The target was a gamma-glutamylcyclotransferase AIG2-like domain-containing protein from Deinococcus, or possibly one domain of it.

Target sequence: MMDLPAYVFVYGTLKPGYRNYPVALKAGPHDVVGRATLKGFTMFGLSPEFYPGITEGDGVIEGVVLKYHDMDTALPILDELEELHLDPPGYRRDVLTVHLEDGSLLDCIVYIYIRQSRLQQAGIYSIPTGVWQED

Starting minibinder: GFELRREGNYSILRYKENGKYKEIKAPRTDAISILIYHLAKDKGITPRELYDDKIPKILKALKEILDPEDYEIAEEILRRALR

Predicted structure:
């Protein structure tokens, strides 16, 4: 039923060195596998919230893969940050294939932005590079 | 100004843009996000400036506009943006 991978692809505030990486640390022990890309998505940012989302599109998203030692423990903590419990929810979980720097492929949990009520409003800006940066 | 009122799980936000009144109906948190966006724009604060160093100025203004419950939501939205 739940043969979820131990890997999560983070592209926003959860990246090592980014403002919510402490939440990734709280979610439990993990290895930083390395940088990766996800094809077939476009990235945007939200103002005033200042975090990114991705939706299906023609772009390439740059991120980092984390391997959790215990994904079952980590997942509820990550889900809470990604607002899966809200109505309407902020993000959905998906399992998608990412490309590691060495050319290998890896199936990862990825959080995809789905809050349509927010996307229809002002304050959405394109990030055509697919790279979230915080100064 | 801004007018924000609740209708169940939604809020109605009325604001003035380019001399015209606009009205949106959205979930409460989304309506507050949009109010913040337009308030910053009205004050000539870009999204980058808000993120970098203008959150205290916007919070001060929001405290005079929002009731306490809505202000708490706005503060949480902006606190999550802080480093």

Nothing here was measured: every structure and every effect on binding was a model's prediction.

We begin in the binder's fourth helix, with p.Ala81Met. The alanine lay at the fringe of target Arg19, Pro48, Glu49 and Phe50. Predicted binding was far weaker, and the starting design remained the running best. The model could not place this variant with confidence, perhaps because a long side chain did not readily fit among those neighbors.

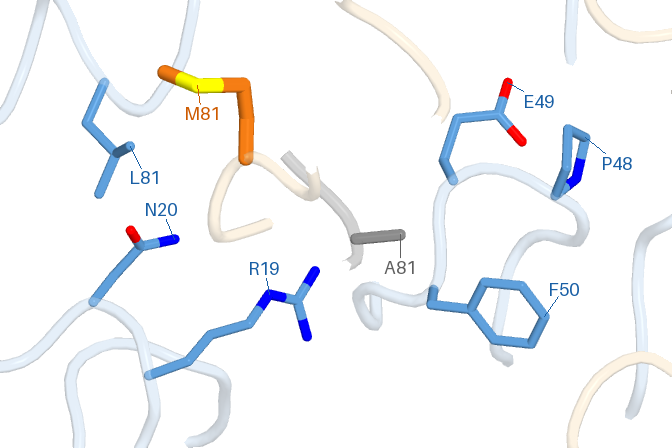
The p.Ala81Met variant laid onto the earlier pose near target Arg19, Pro48, Glu49 and Phe50, with the old side chain gray, the new one orange and target residues blue. In every panel, a dashed line is a polar contact in that particular model; the text counts only contacts that most of the models share.

One position along, p.Leu82Arg replaced a binder loop residue that only grazed target Arg19. Predicted binding was improved, and this variant became the running best. The arginine made just as little contact, although packing against target Glu49 passed from binder Ile77 to Ala81. The contacts offered no clear explanation; a charged residue may simply have suited an exposed position better than leucine.

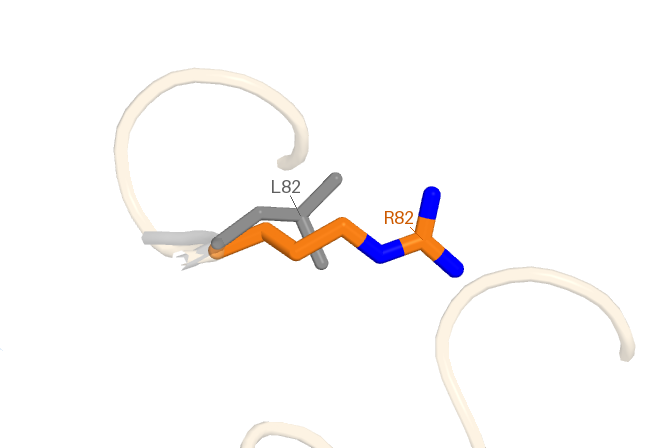
A close-up of p.Leu82Arg, with no target residue near enough to be drawn.

Back in the fourth helix came p.Arg80Tyr. This arginine formed a salt bridge with target Glu83, while its backbone hydrogen-bonded to target Arg19. The edit was computed to be highly unfavorable and was dropped. The binder shifted on the target, both interactions disappeared, and the tyrosine merely brushed target Leu81. A neutral ring probably could not stand in for a positive charge reaching toward a glutamate.

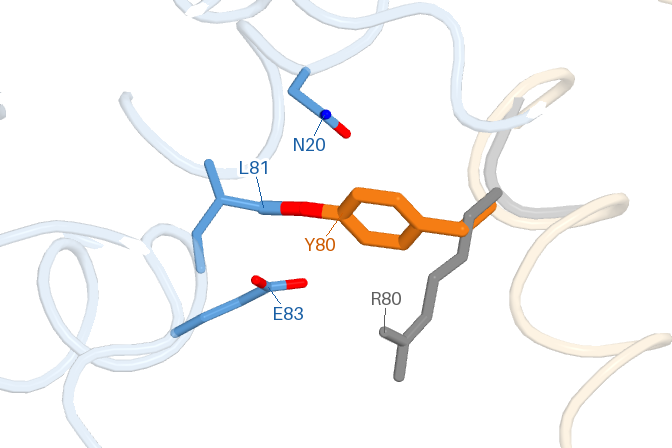
The p.Arg80Tyr edit with target Asn20, Leu81 and Glu83.

In the second helix, p.Leu50Ile exchanged a leucine packed against target Pro48 for its isomer. This was predicted to impair binding severely. Isoleucine hardly reached the proline; binder Asp30 also lost its packing on target Ser117, and binder Arg48 its hydrogen bond to the backbone of target Glu134. Isoleucine branches closer to the backbone, which may have disturbed how the helix sat.

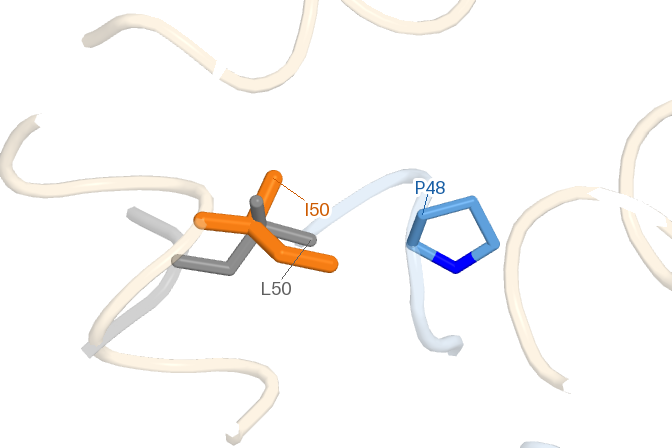
The p.Leu50Ile edit beside target Pro48.

Next was p.Ile77Ala, in the fourth helix, where the isoleucine now lay only lightly against target Pro48 and Glu49. Predicted binding was greatly reduced, and no reliable placement of the binder emerged. Such faint contacts hardly accounted for this. The isoleucine's bulk may have been supporting the binder's own helices.

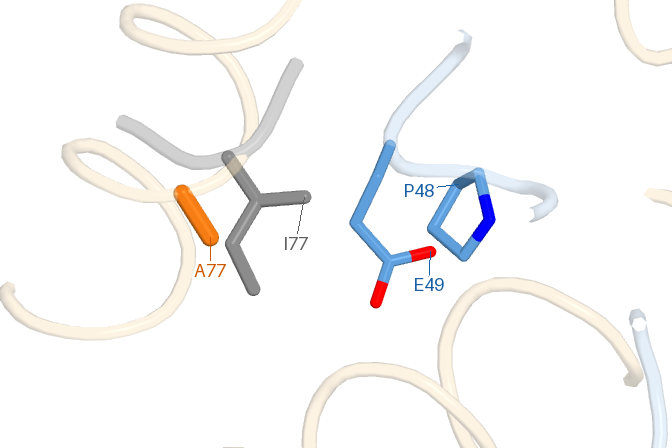
The p.Ile77Ala edit with target Pro48 and Glu49.

The edit p.His38Gly removed a first-helix side chain that just skimmed target Ala122. It was predicted to be very damaging, and the variant had no dependable binding position. Glycine tends to destabilize helices, so my guess is that it loosened this one, which carried much of the interface.

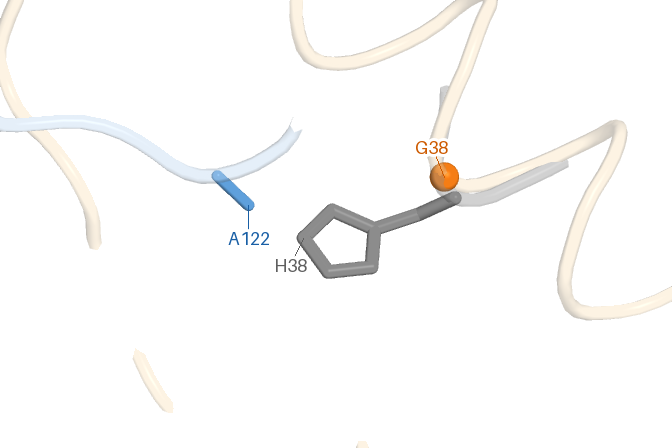
The p.His38Gly variant laid onto the earlier pose, next to target Ala122.

Next door, p.Tyr37Trp enlarged a ring that rested on target Ala122 and Gly123. Predicted binding was weaker. Tryptophan kept those contacts and added target Ser47, and binder Ser33 gained packing on target Pro48. However, the salt bridge from binder Arg80 to target Glu83 was lost, as was the packing of binder Asp30 on target Ser117 and binder Ala81 on target Glu49. The bigger ring seemed to gain locally at the expense of the fit elsewhere.

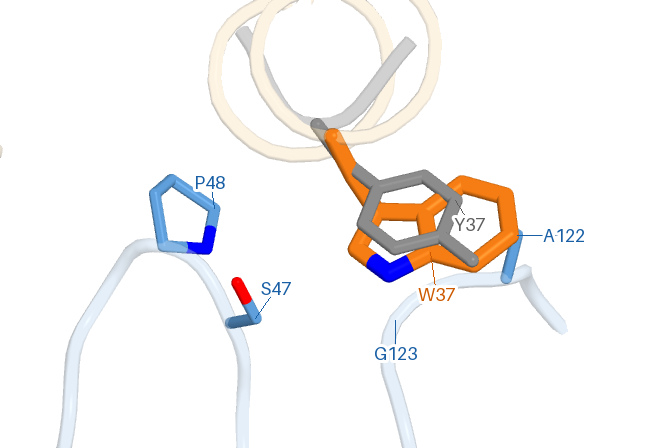
The p.Tyr37Trp edit among target Ser47, Pro48, Ala122 and Gly123.

A turn earlier in that helix, p.Ser33Ala removed a hydroxyl that hydrogen-bonded to target Glu49. Predicted binding was essentially unchanged, and the running best kept its serine. Alanine packed against target Pro48 instead. Either the hydrogen bond was worth little, or the small nonpolar contact made up for it.

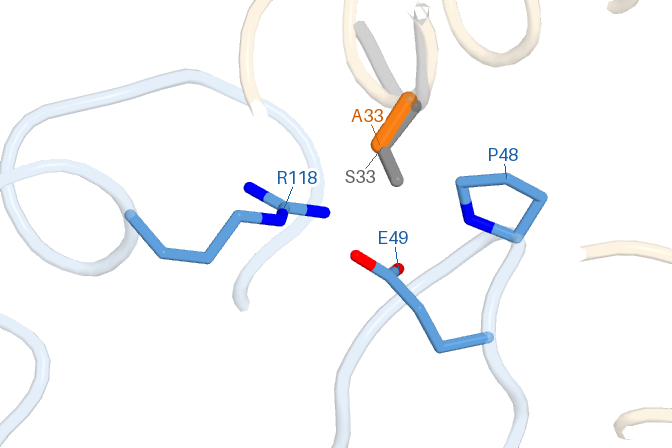
The p.Ser33Ala edit with target Pro48, Glu49 and Arg118.

The same serine, with its bond to target Glu49, was then replaced in p.Ser33Asn. Predicted binding fell sharply, and the model found no convincing arrangement for the pair. Asparagine can donate hydrogen bonds too, but it is larger and less at home in a helix. Taken with the alanine, this suggested that a small side chain mattered more here than a polar one.

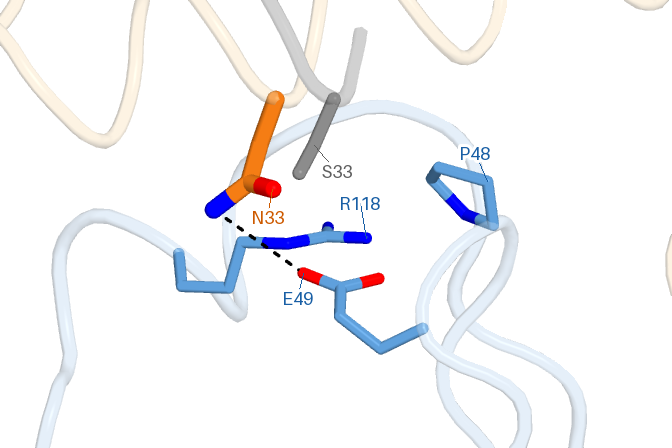
The p.Ser33Asn edit with target Pro48, Glu49 and Arg118.

With p.Ala81Tyr we return to the binder alanine that, in the running best, packed on target Glu49. This edit was computed to be unfavorable. The tyrosine lay against target Asn20 and Leu81 instead, and binder Tyr51 picked up target Arg19, but the backbone of binder Arg80 lost its hydrogen bond to that arginine. As with methionine, the added bulk was probably hard to accommodate in the alanine's place.

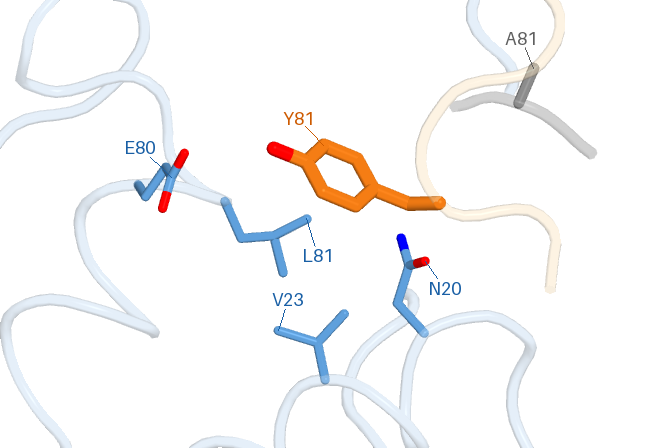
The p.Ala81Tyr edit, with the old binder laid onto the new pose, near target Asn20, Val23, Glu80 and Leu81.

The following variant combined p.Asp30Thr and p.Ile77Gln. Binder Asp30, in the first helix, packed against target Arg115, Ser117 and Arg118, forming a salt bridge with Arg115 and a hydrogen bond with Ser117; binder Ile77 lightly met target Pro48 and Glu49. Together the edits were predicted to impair binding greatly, leaving the binder's position uncertain. Losing a negative charge beside the arginines could have been responsible, as could losing hydrophobic bulk at position 77; the variant did not separate them.

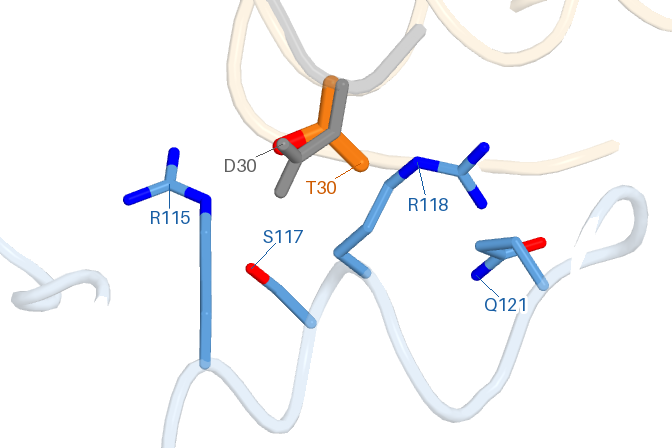
The p.Asp30Thr edit, with the variant laid onto the earlier pose, near target Arg115, Ser117, Arg118 and Gln121.

Then p.Asp30Glu lengthened that same salt-bridging aspartate, while p.Tyr51Phe took the hydroxyl off a second-helix ring packed on target Phe50. Predicted binding was much weaker. Phenylalanine still met Phe50, and glutamate packed and hydrogen-bonded with target Ser117 and Arg118, but it no longer engaged Arg115. Binder Pro27 also left target Ser117, and binder Ala81 left target Glu49. The charge may have needed aspartate's shorter reach, though the missing hydroxyl could also have mattered.

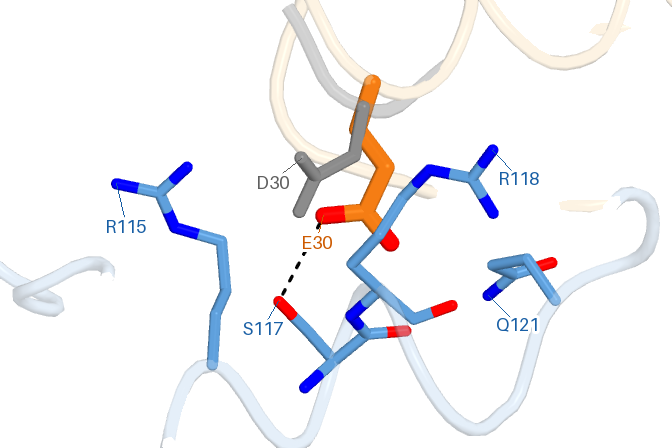
The p.Asp30Glu edit with target Arg115, Ser117, Arg118 and Gln121.

Moving to the binder's third strand, we have p.Ala26Leu with p.Pro27Tyr. The alanine had no consistent target contact, and the proline packed on target Pro88 and Ser117. The pair was predicted to be advantageous and joined p.Leu82Arg in the running best.

Leu26 reached target Gln121 and Tyr27 lay on target Pro88, while binder Arg83 gained packing on target Phe50 and a hydrogen bond to the backbone of target Glu134. There were apparent costs: binder Asp30 let go of target Ser117 and approached the like-charged Glu49, and binder Leu50 lost its packing on target Pro48. Broader coverage by the larger side chains plausibly outweighed these, but neither edit could be credited alone.

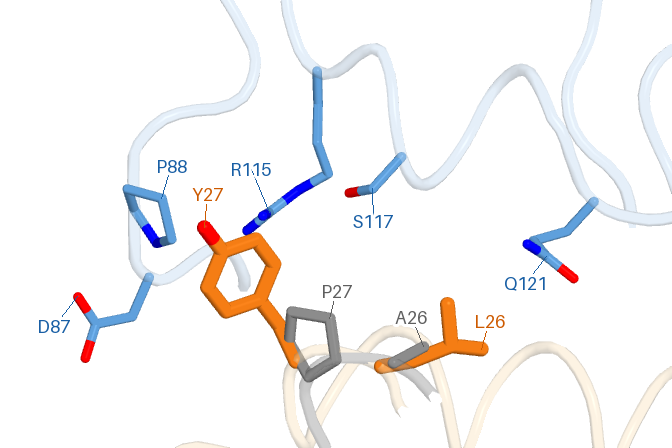
The p.Ala26Leu and p.Pro27Tyr edits with target Asp87, Pro88, Arg115, Ser117 and Gln121.

Another variant paired p.Tyr37Asp with p.Arg83Phe. Binder Tyr37 by now covered target Ser47, Ala122 and Gly123, and the binder's C-terminal Arg83 had its new contacts with target Phe50 and Glu134. The combination was computed to be strongly unfavorable, with no trustworthy placement. Aspartate offered little surface for covering those small residues, and phenylalanine had no side-chain hydrogen-bond donor; either change might have been to blame.

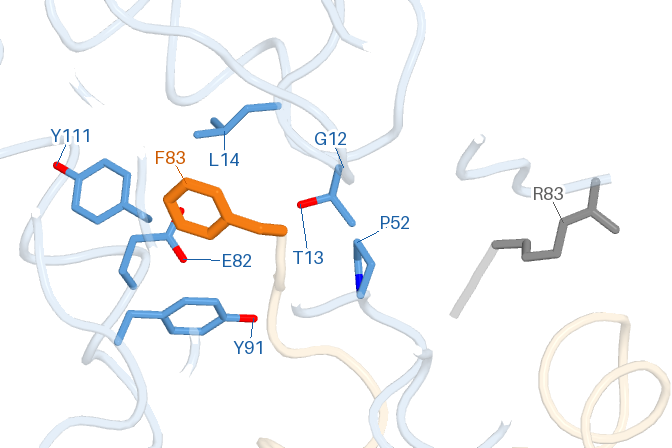
The p.Arg83Phe edit, with the variant laid onto the earlier pose, near target Gly12, Thr13, Leu14, Pro52, Glu82, Tyr91 and Tyr111.

In the second helix, p.Pro47Met replaced a proline that at this stage scarcely met target Ser47. The edit was predicted to improve binding and was carried into the running best. Methionine packed on both Ser47 and Pro48 of the target. Binder Leu26 also gained target Ser117, although binder Ala81 lost its packing on target Glu49. A long, flexible, nonpolar side chain probably filled space that proline could not reach.

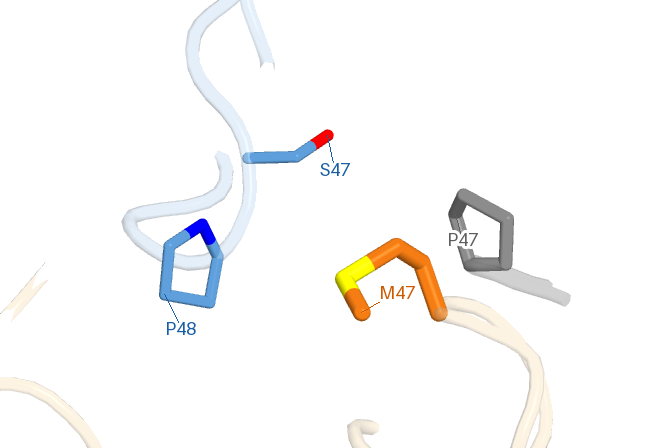
The p.Pro47Met edit against target Ser47 and Pro48.

The edit p.Asn9Gln lengthened a binder loop residue on the outskirts of target Asp87. It was predicted to be tolerated, with no clear gain, and was not kept. Glutamine glanced off target Asp87 and Pro88, presumably too peripherally to matter.

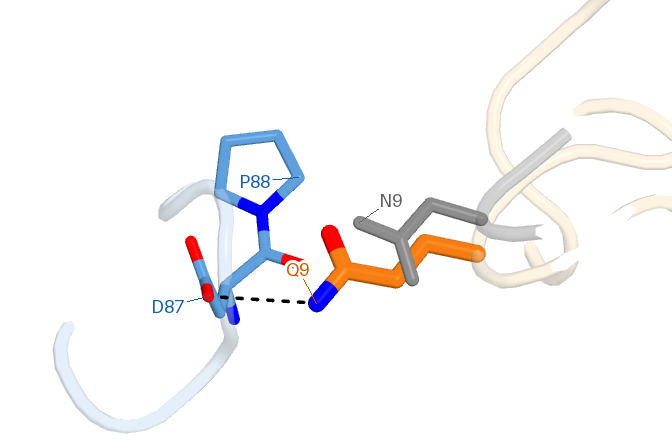
The p.Asn9Gln edit near target Asp87 and Pro88.

The best design overall therefore carried p.Ala26Leu, p.Pro27Tyr, p.Pro47Met and p.Leu82Arg. Its predicted binding was far stronger than that of the starting design, and its interface was modelled with confidence.

Final sequence: GFELRREGNYSILRYKENGKYKEIKLYRTDAISILIYHLAKDKGITMRELYDDKIPKILKALKEILDPEDYEIAEEILRRARR

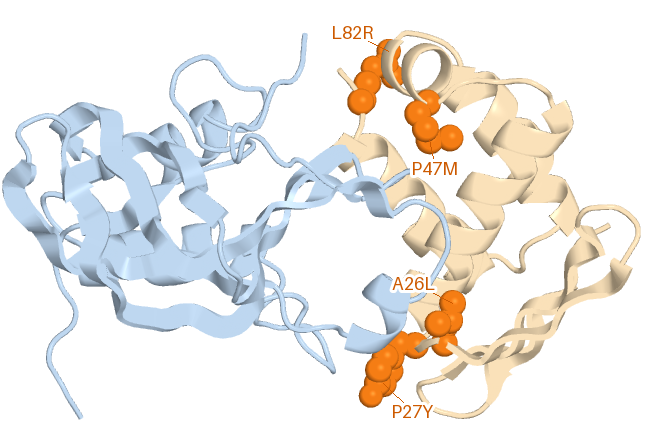
The whole final complex, with the target pale blue, the binder pale orange and the side chains that differ from the start as orange spheres.

So what did this target want? The predictions favored nonpolar and aromatic cover for target residues 47 to 50. Binder Ile36, Met47 and Tyr51 gathered around Pro48, with Tyr51 also hydrogen-bonding to its backbone and packing on Phe50. They favored similar cover around target Gln121 to Gly123, supplied by binder Leu26, Ile34 and Tyr37, and on target Pro88, supplied by binder Tyr27.

Among the charged residues, the predictions favored keeping binder Arg80 opposite target Glu83. They also pointed to binder Asp30 opposite target Arg115 and binder Arg83 by target Phe50 and Glu134, although those two were only altered alongside other edits. Position 33 suited a small residue, serine or alanine, and position 82 did better with arginine than leucine.

What the predictions disfavored was extra bulk at binder positions 33, 37 and 81, isoleucine in place of Leu50, and cutting back His38 or Ile77, which appeared to matter despite touching the target so little.